# Reading a nanobody interface, one mutant at a time

The target is a SET domain-containing protein from Rhodospirillales.

Target sequence: MLLVRTYVARSPIHGLGLFAAEPIAAGTEMWRFQAGFDQILAPQLVEQLPAVAHDFIMIYAYLSPDFPGGYVLNGDQAIYINHSKSPNTDNSGPVTLAAHDIAAGEEITCDYDVCCLEHELQGMT

Starting nanobody, numbered sequentially along the chain: QVQLQESGGGLVQAGGSLRLSCAASEHPYKIFSIGWFRQAPGKEREFVAAILILAGSTYYADSVKGRFTISRDNAKRTQYLQMSSLKPEDTAVYYCAASFLDDEEFRPEDFDYWGQGTQVTVSS

Structure prediction before any mutation:
Amino acid sequence: MLLVRTYVARSPIHGLGLFAAEPIAAGTEMWRFQAGFDQILAPQLVEQLPAVAHDFIMIYAYLSPDFPGGYVLNGDQAIYINHSKSPNTDNSGPVTLAAHDIAAGEEITCDYDVCCLEHELQGMT
Amino acid sequence: QVQLQESGGGLVQAGGSLRLSCAASEHPYKIFSIGWFRQAPGKEREFVAAILILAGSTYYADSVKGRFTISRDNAKRTQYLQMSSLKPEDTAVYYCAASFLDDEEFRPEDFDYWGQGTQVTVSS
């Protein structure tokens, strides 16, 4: 669930992106999971979806150790946040913080390899 | 980080067939395209085939059209390249790749995840 004012526009990174509508100070909580607003979809339910819906979920939903139990689907425009290796968000914890000051009109980005991957559990130490 | 692993490469006679497989180590978030590239010795990596996941559209390099078919198994996070009517010119290391981009320009620099490659050798 987004906690800051944003807008969707064409992105120089990819397709549509999410942009800050107003300045966001470093350390601001920008997003958190909200039960009943955002969803966790059980894997067995996802496997039974028709192909078009299944393909949508496989793209726009993610797995995360912070949200066990299935595929996380954001309930709002957070689905438009694009990937960057130099993100302006901090996703080290279960909430998304502004990593530094974000100007109005700046694209909001995250590192998908930090926020949006299930860790491999087999044989790990 | 997502890791891609190719399999199914090898030695085959001209006119033969091979099926390459590519598996992801875990579910990749917001991957819109998956594809195959190849690199012959002393040459640059070139596009072979791709699929745009949402549209379901498939794309092929002119040199492989009608001979190669790209497909996916959604349940297994696996993609395939079926290669038929193989020629000595098809000899290369084949790489699977995945991209955050949903466009029809399949440049190597636009792909975000890469496999280590599998050798395909076509003898005359």

Every structure and effect described here comes from computational prediction, and real binding may differ.

## The binder's CDR3 and position 29

Is F100Y+L101D, a pair of changes in CDR3, expected to improve, impair or maintain binding? It likely improves it, and this mutant becomes the incumbent, the best design so far. Y100 keeps the phenylalanine's backbone hydrogen bond to target H14 and its packing on H83 and Y112, and now also packs against H14. D101 touches H14, as the leucine did. More polar side chains may suit this histidine-rich patch, but neither change can be credited alone.

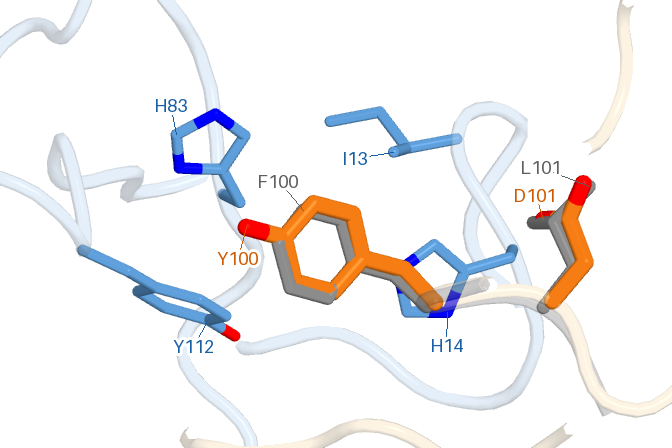
F100Y+L101D near target I13, H14, H83 and Y112, with old side chains gray, new ones orange and target residues blue. The close-ups each come from a single predicted structure, whose polar contacts are dashed; the discussion ignores those that don't recur across predictions.

Should Y29L, in CDR1, be predicted to bind worse than the incumbent? Yes, far worse. The tyrosine lies against target Y60, A61, Y62, Y112 and C116, and with leucine the binder finds no reliable placement. Leucine is hydrophobic too, but presumably lacks the reach and flat face that this aromatic site needs.

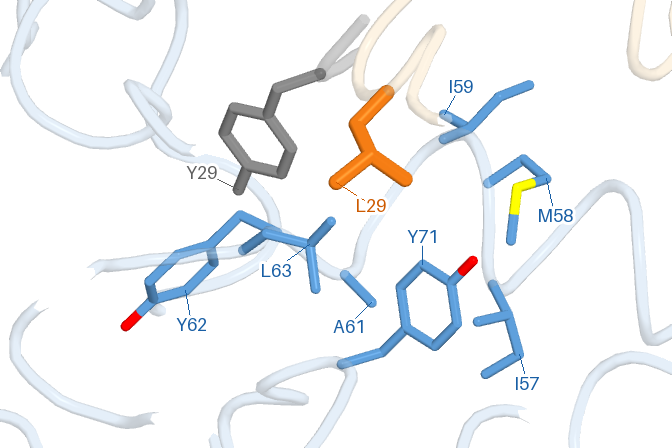
Y29L with target M58, I59, A61, Y62, L63 and Y71.

Does Y29N+Y100T make the binder less effective in the model? Yes, much less, and again the complex is too uncertain to read. The changes remove both the ring at 29 and the ring that rests on target H14, H83 and Y112. Given the leucine result, position 29 could explain the drop, leaving the cost of T100 unknown.

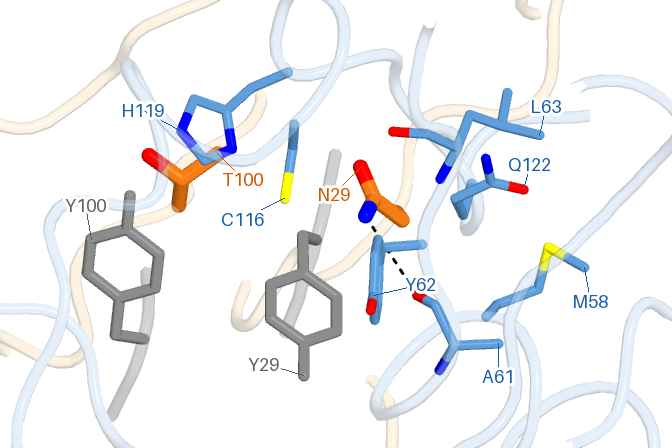
Y29N+Y100T with target M58, A61, Y62, L63 and C116.

## The loops around target I59

What does F32V, in CDR1, do to predicted binding? It likely maintains it, and the incumbent stays. F32 packs on target I59 and Y60, while the smaller valine reaches only I59. Elsewhere, binder H27 gains contact with Y62 and binder N74 with D55, while binder I53 and R72 lose their packing and salt bridge with D55. The phenyl ring appears dispensable.

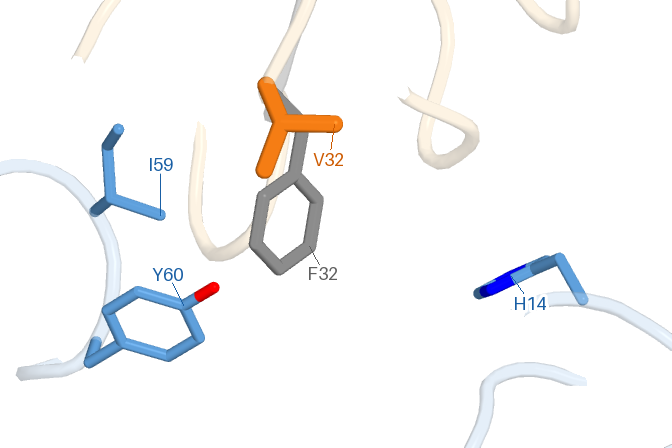
F32V beside target H14, I59 and Y60.

Would F32L+D101E be expected to bind worse than the incumbent? Yes, worse. Like valine, L32 keeps target I59 and gives up Y60. E101 still touches H14, but binder E26 loses its hydrogen bond to the backbone of target E118. Since valine tolerates losing Y60, that loss alone is an unconvincing explanation, and the two changes cannot be separated.

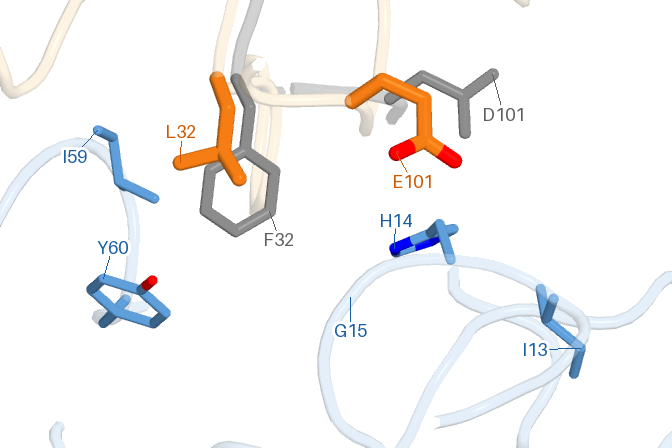
F32L+D101E near target I13, H14, G15, I59 and Y60.

Does P28M, in CDR1, weaken modelled binding? No, it strengthens it, and the mutant takes over as incumbent. Both proline and methionine only graze target M58, so contacts do not explain the gain. Removing proline's backbone constraint may help the loop settle.

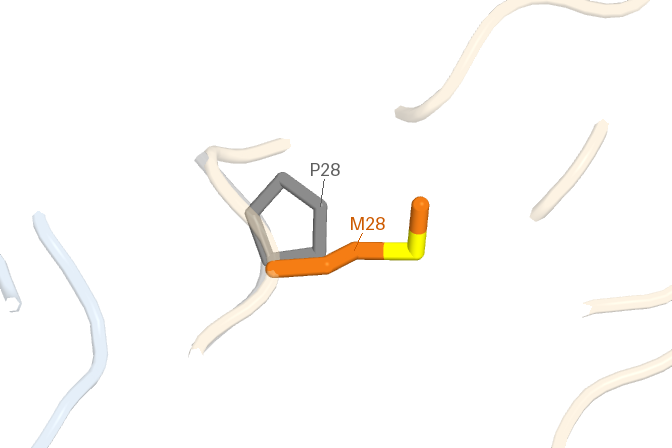
P28M, with no target residue close enough to be drawn.

Will I53Y+D101Y, spanning CDR2 and CDR3, raise, lower or preserve predicted affinity? It likely lowers it sharply. I53 packs on target D55 and I59, whereas Y53 keeps only I59. Y101 packs on I13 and H14, where the aspartate now just brushes H14. Either ring could be too bulky, and the added contact evidently does not rescue the pair.

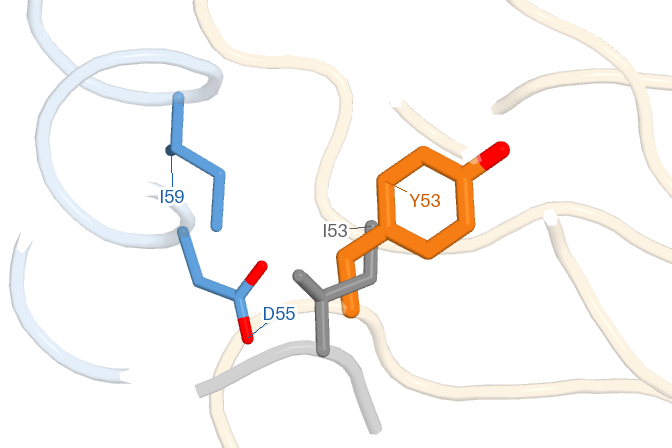
I53Y beside target D55 and I59.

Should F32H fall behind the incumbent in predicted binding? No, it should bind better, and it becomes the new incumbent. Histidine keeps the packing on target I59 and replaces packing on Y60 with a hydrogen bond to it. Phenylalanine, valine and leucine side chains cannot make that bond, which plausibly explains the gain. It comes even though binder E26 loses contact with L117 and binder Y100 loses its backbone hydrogen bond to H14.

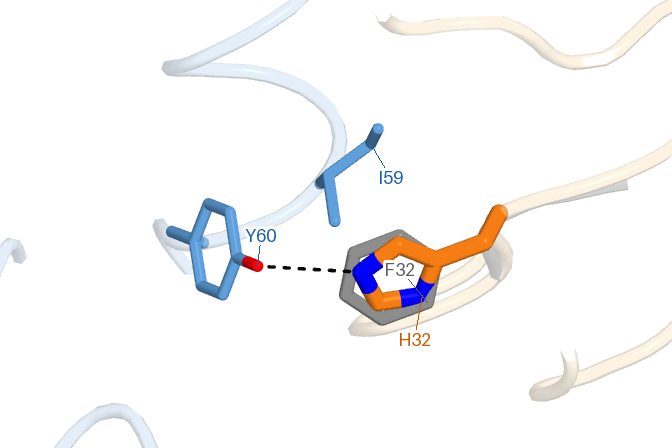
F32H beside target I59 and Y60.

## CDR2 and the flanks of CDR1

Does E26N, at the start of CDR1, reduce computed binding? No, the mutant is about equally effective and is not kept. E26 packs on target E118 and H119 and hydrogen-bonds to the E118 backbone and to H119. The shorter asparagine retains only the packing on E118. Binder H27 and R77 also lose their bonds to E118, while binder Q1 gains a backbone hydrogen bond to D113 and binder L54 shifts from F56 to D55. The polar contacts on this edge seem exchangeable.

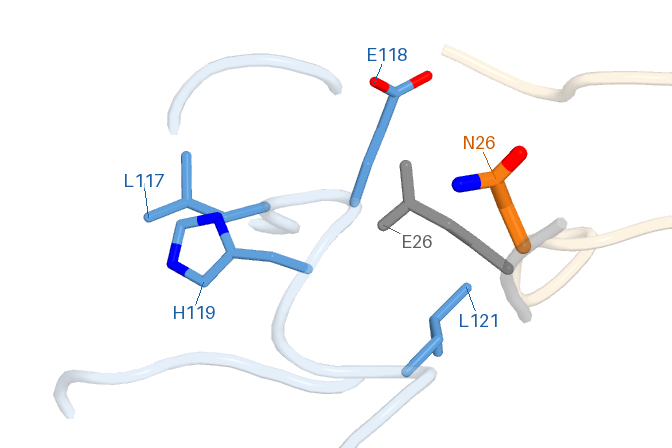
E26N near target L117, E118, H119 and L121.

Is L54V, in CDR2, predicted to help, hurt or make no difference? It likely hurts. Leucine packs on F56 and I59 of a target helix, but valine, one carbon shorter, scarcely reaches I59. Binder I53 also loses contact with D55, although binder E26 regains L117. This hydrophobic patch probably needs leucine's length.

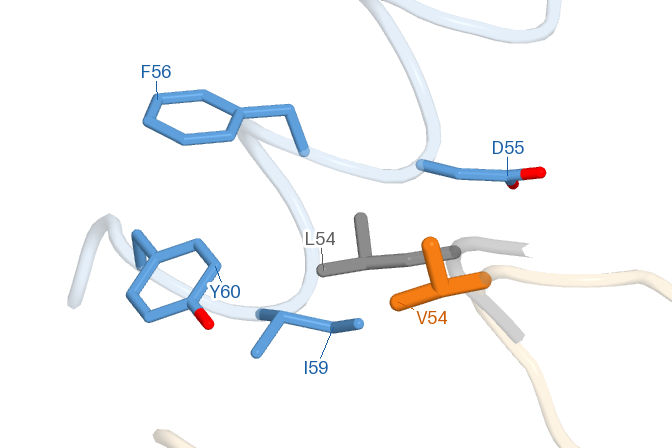
L54V near target D55, F56, I59 and Y60.

Would I34L, in CDR1, be expected to bind less well than the incumbent? No, about the same, so the incumbent stands. Neither side chain makes lasting contact with the target. Binder E26 trades H119 for L117, and binder Q1 and L54 pick up D113 and D55. A conservative swap away from the interface seems only to shuffle peripheral contacts.

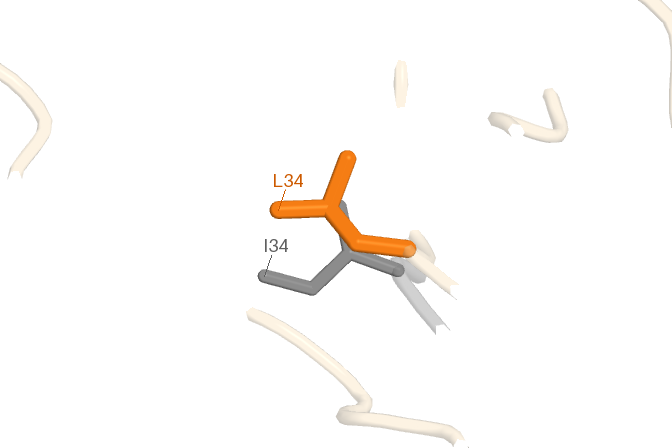
I34L, with no target residue near enough to be shown.

Does I53D make for a poorer binder in the prediction? Yes, poorer. Isoleucine packs on target D55 and I59, and aspartate hardly touches either. The salt bridge from binder R77 to target E118 also disappears. A carboxylate offers little to hydrophobic I59 and may be repelled by D55.

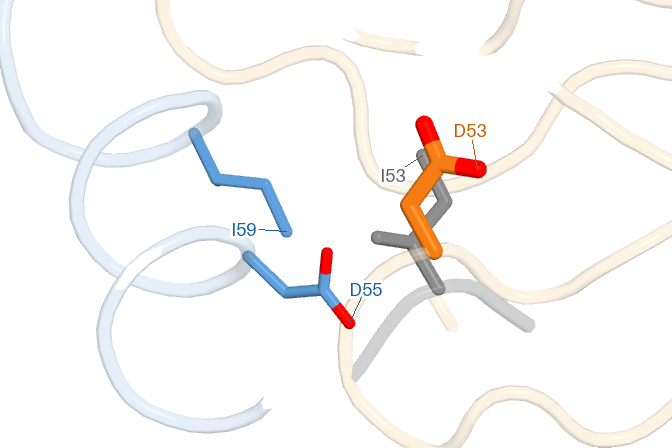
I53D beside target D55 and I59.

## The loops around target Y112 and D113

How does Y29R affect expected binding? It likely impairs it severely. Arginine still reaches target Y62, Y112 and C116, but loses Y60 and A61. The neighbouring binder K30 gives up its hydrogen bonds to Y112 and the backbone of I79 and I81, bonding instead to N82 and the backbone of Y80. Binder E26 gains contact with L117. Together with the leucine and asparagine mutants, this suggests that the tyrosine ring both fills its site and helps position K30.

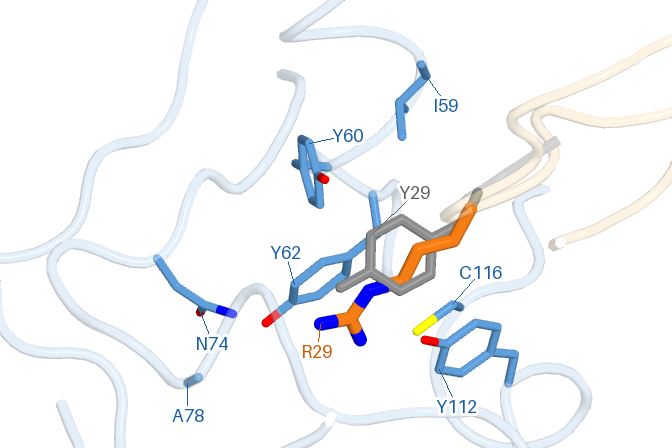
Y29R among target I59, Y60, Y62, Y112 and C116.

Should I31R, in CDR1, be predicted to trail the incumbent? Yes, by a wide margin. I31 makes only glancing contact with target I59, yet with arginine no dependable complex emerges. Its target contacts do not account for this. The isoleucine may support the loop carrying Y29 and K30, a role that a long, charged side chain would fill poorly.

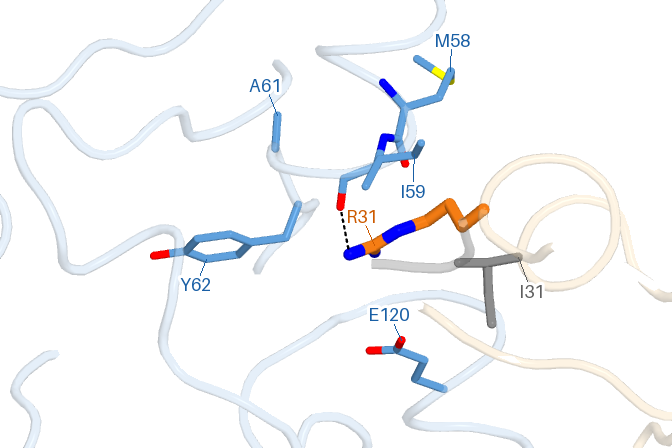
I31R with target M58, I59, A61, Y62 and E120.

Does Y113F, in the binder's CDR3, diminish modelled binding? No, it is about as effective, and the incumbent remains. The tyrosine only skims target D113, and phenylalanine has no persistent contact. Binder E26 loses its hydrogen bond to H119. The hydroxyl appears to contribute little here.

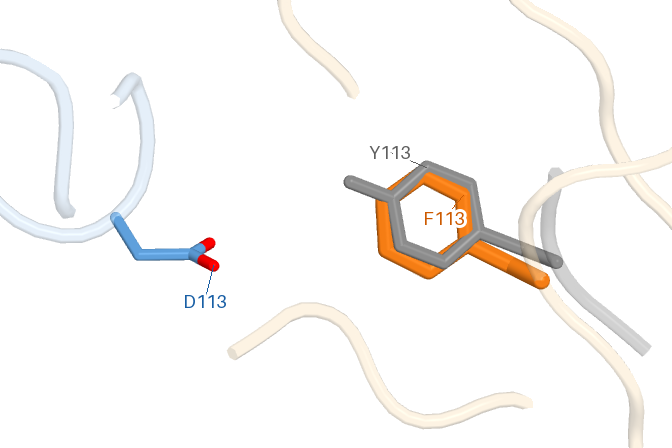
Y113F near target D113.

## The whole interface

The best design carries P28M+F32H+F100Y+L101D. It is predicted to bind far better than the starting nanobody, with a confidently modelled interface.

Its sequence: QVQLQESGGGLVQAGGSLRLSCAASEHMYKIHSIGWFRQAPGKEREFVAAILILAGSTYYADSVKGRFTISRDNAKRTQYLQMSSLKPEDTAVYYCAASYDDDEEFRPEDFDYWGQGTQVTVSS

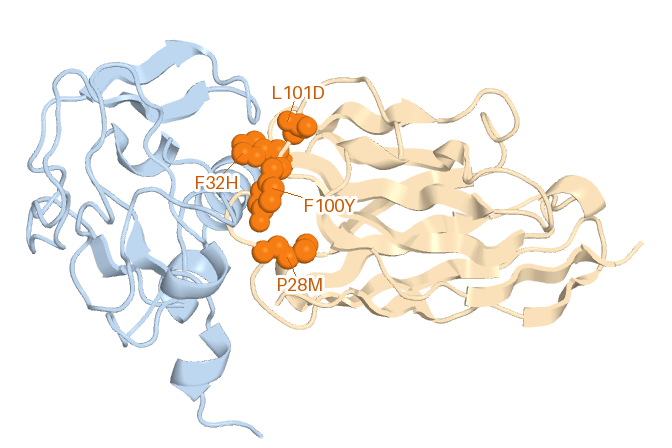
The final complex, with the target pale blue, the binder pale orange and the side chains that differ from the start as orange spheres.

The predictions favor an interface centred on CDR1. Binder position 29 wants tyrosine against target Y60, A61, Y62, Y112 and C116. Beside it, binder H27 and K30 hydrogen-bond to the target backbone, though neither is varied here. Histidine is favored at 32, where it can bond to Y60, as are methionine over proline at 28 and isoleucine over arginine at 31.

In CDR2, the predictions favor hydrophobic I53 and L54 against the target helix bearing D55, F56 and I59. In CDR3, they favor Y100 and D101 as a pair beside target H14. Positions 26, 34 and 113 tolerate the conservative changes tried.

For predicted binding, avoid replacing the ring at 29, putting arginine at 31 or aspartate at 53, and shortening L54. The pairs I53Y+D101Y and F32L+D101E are also disfavored, without a clear culprit in either.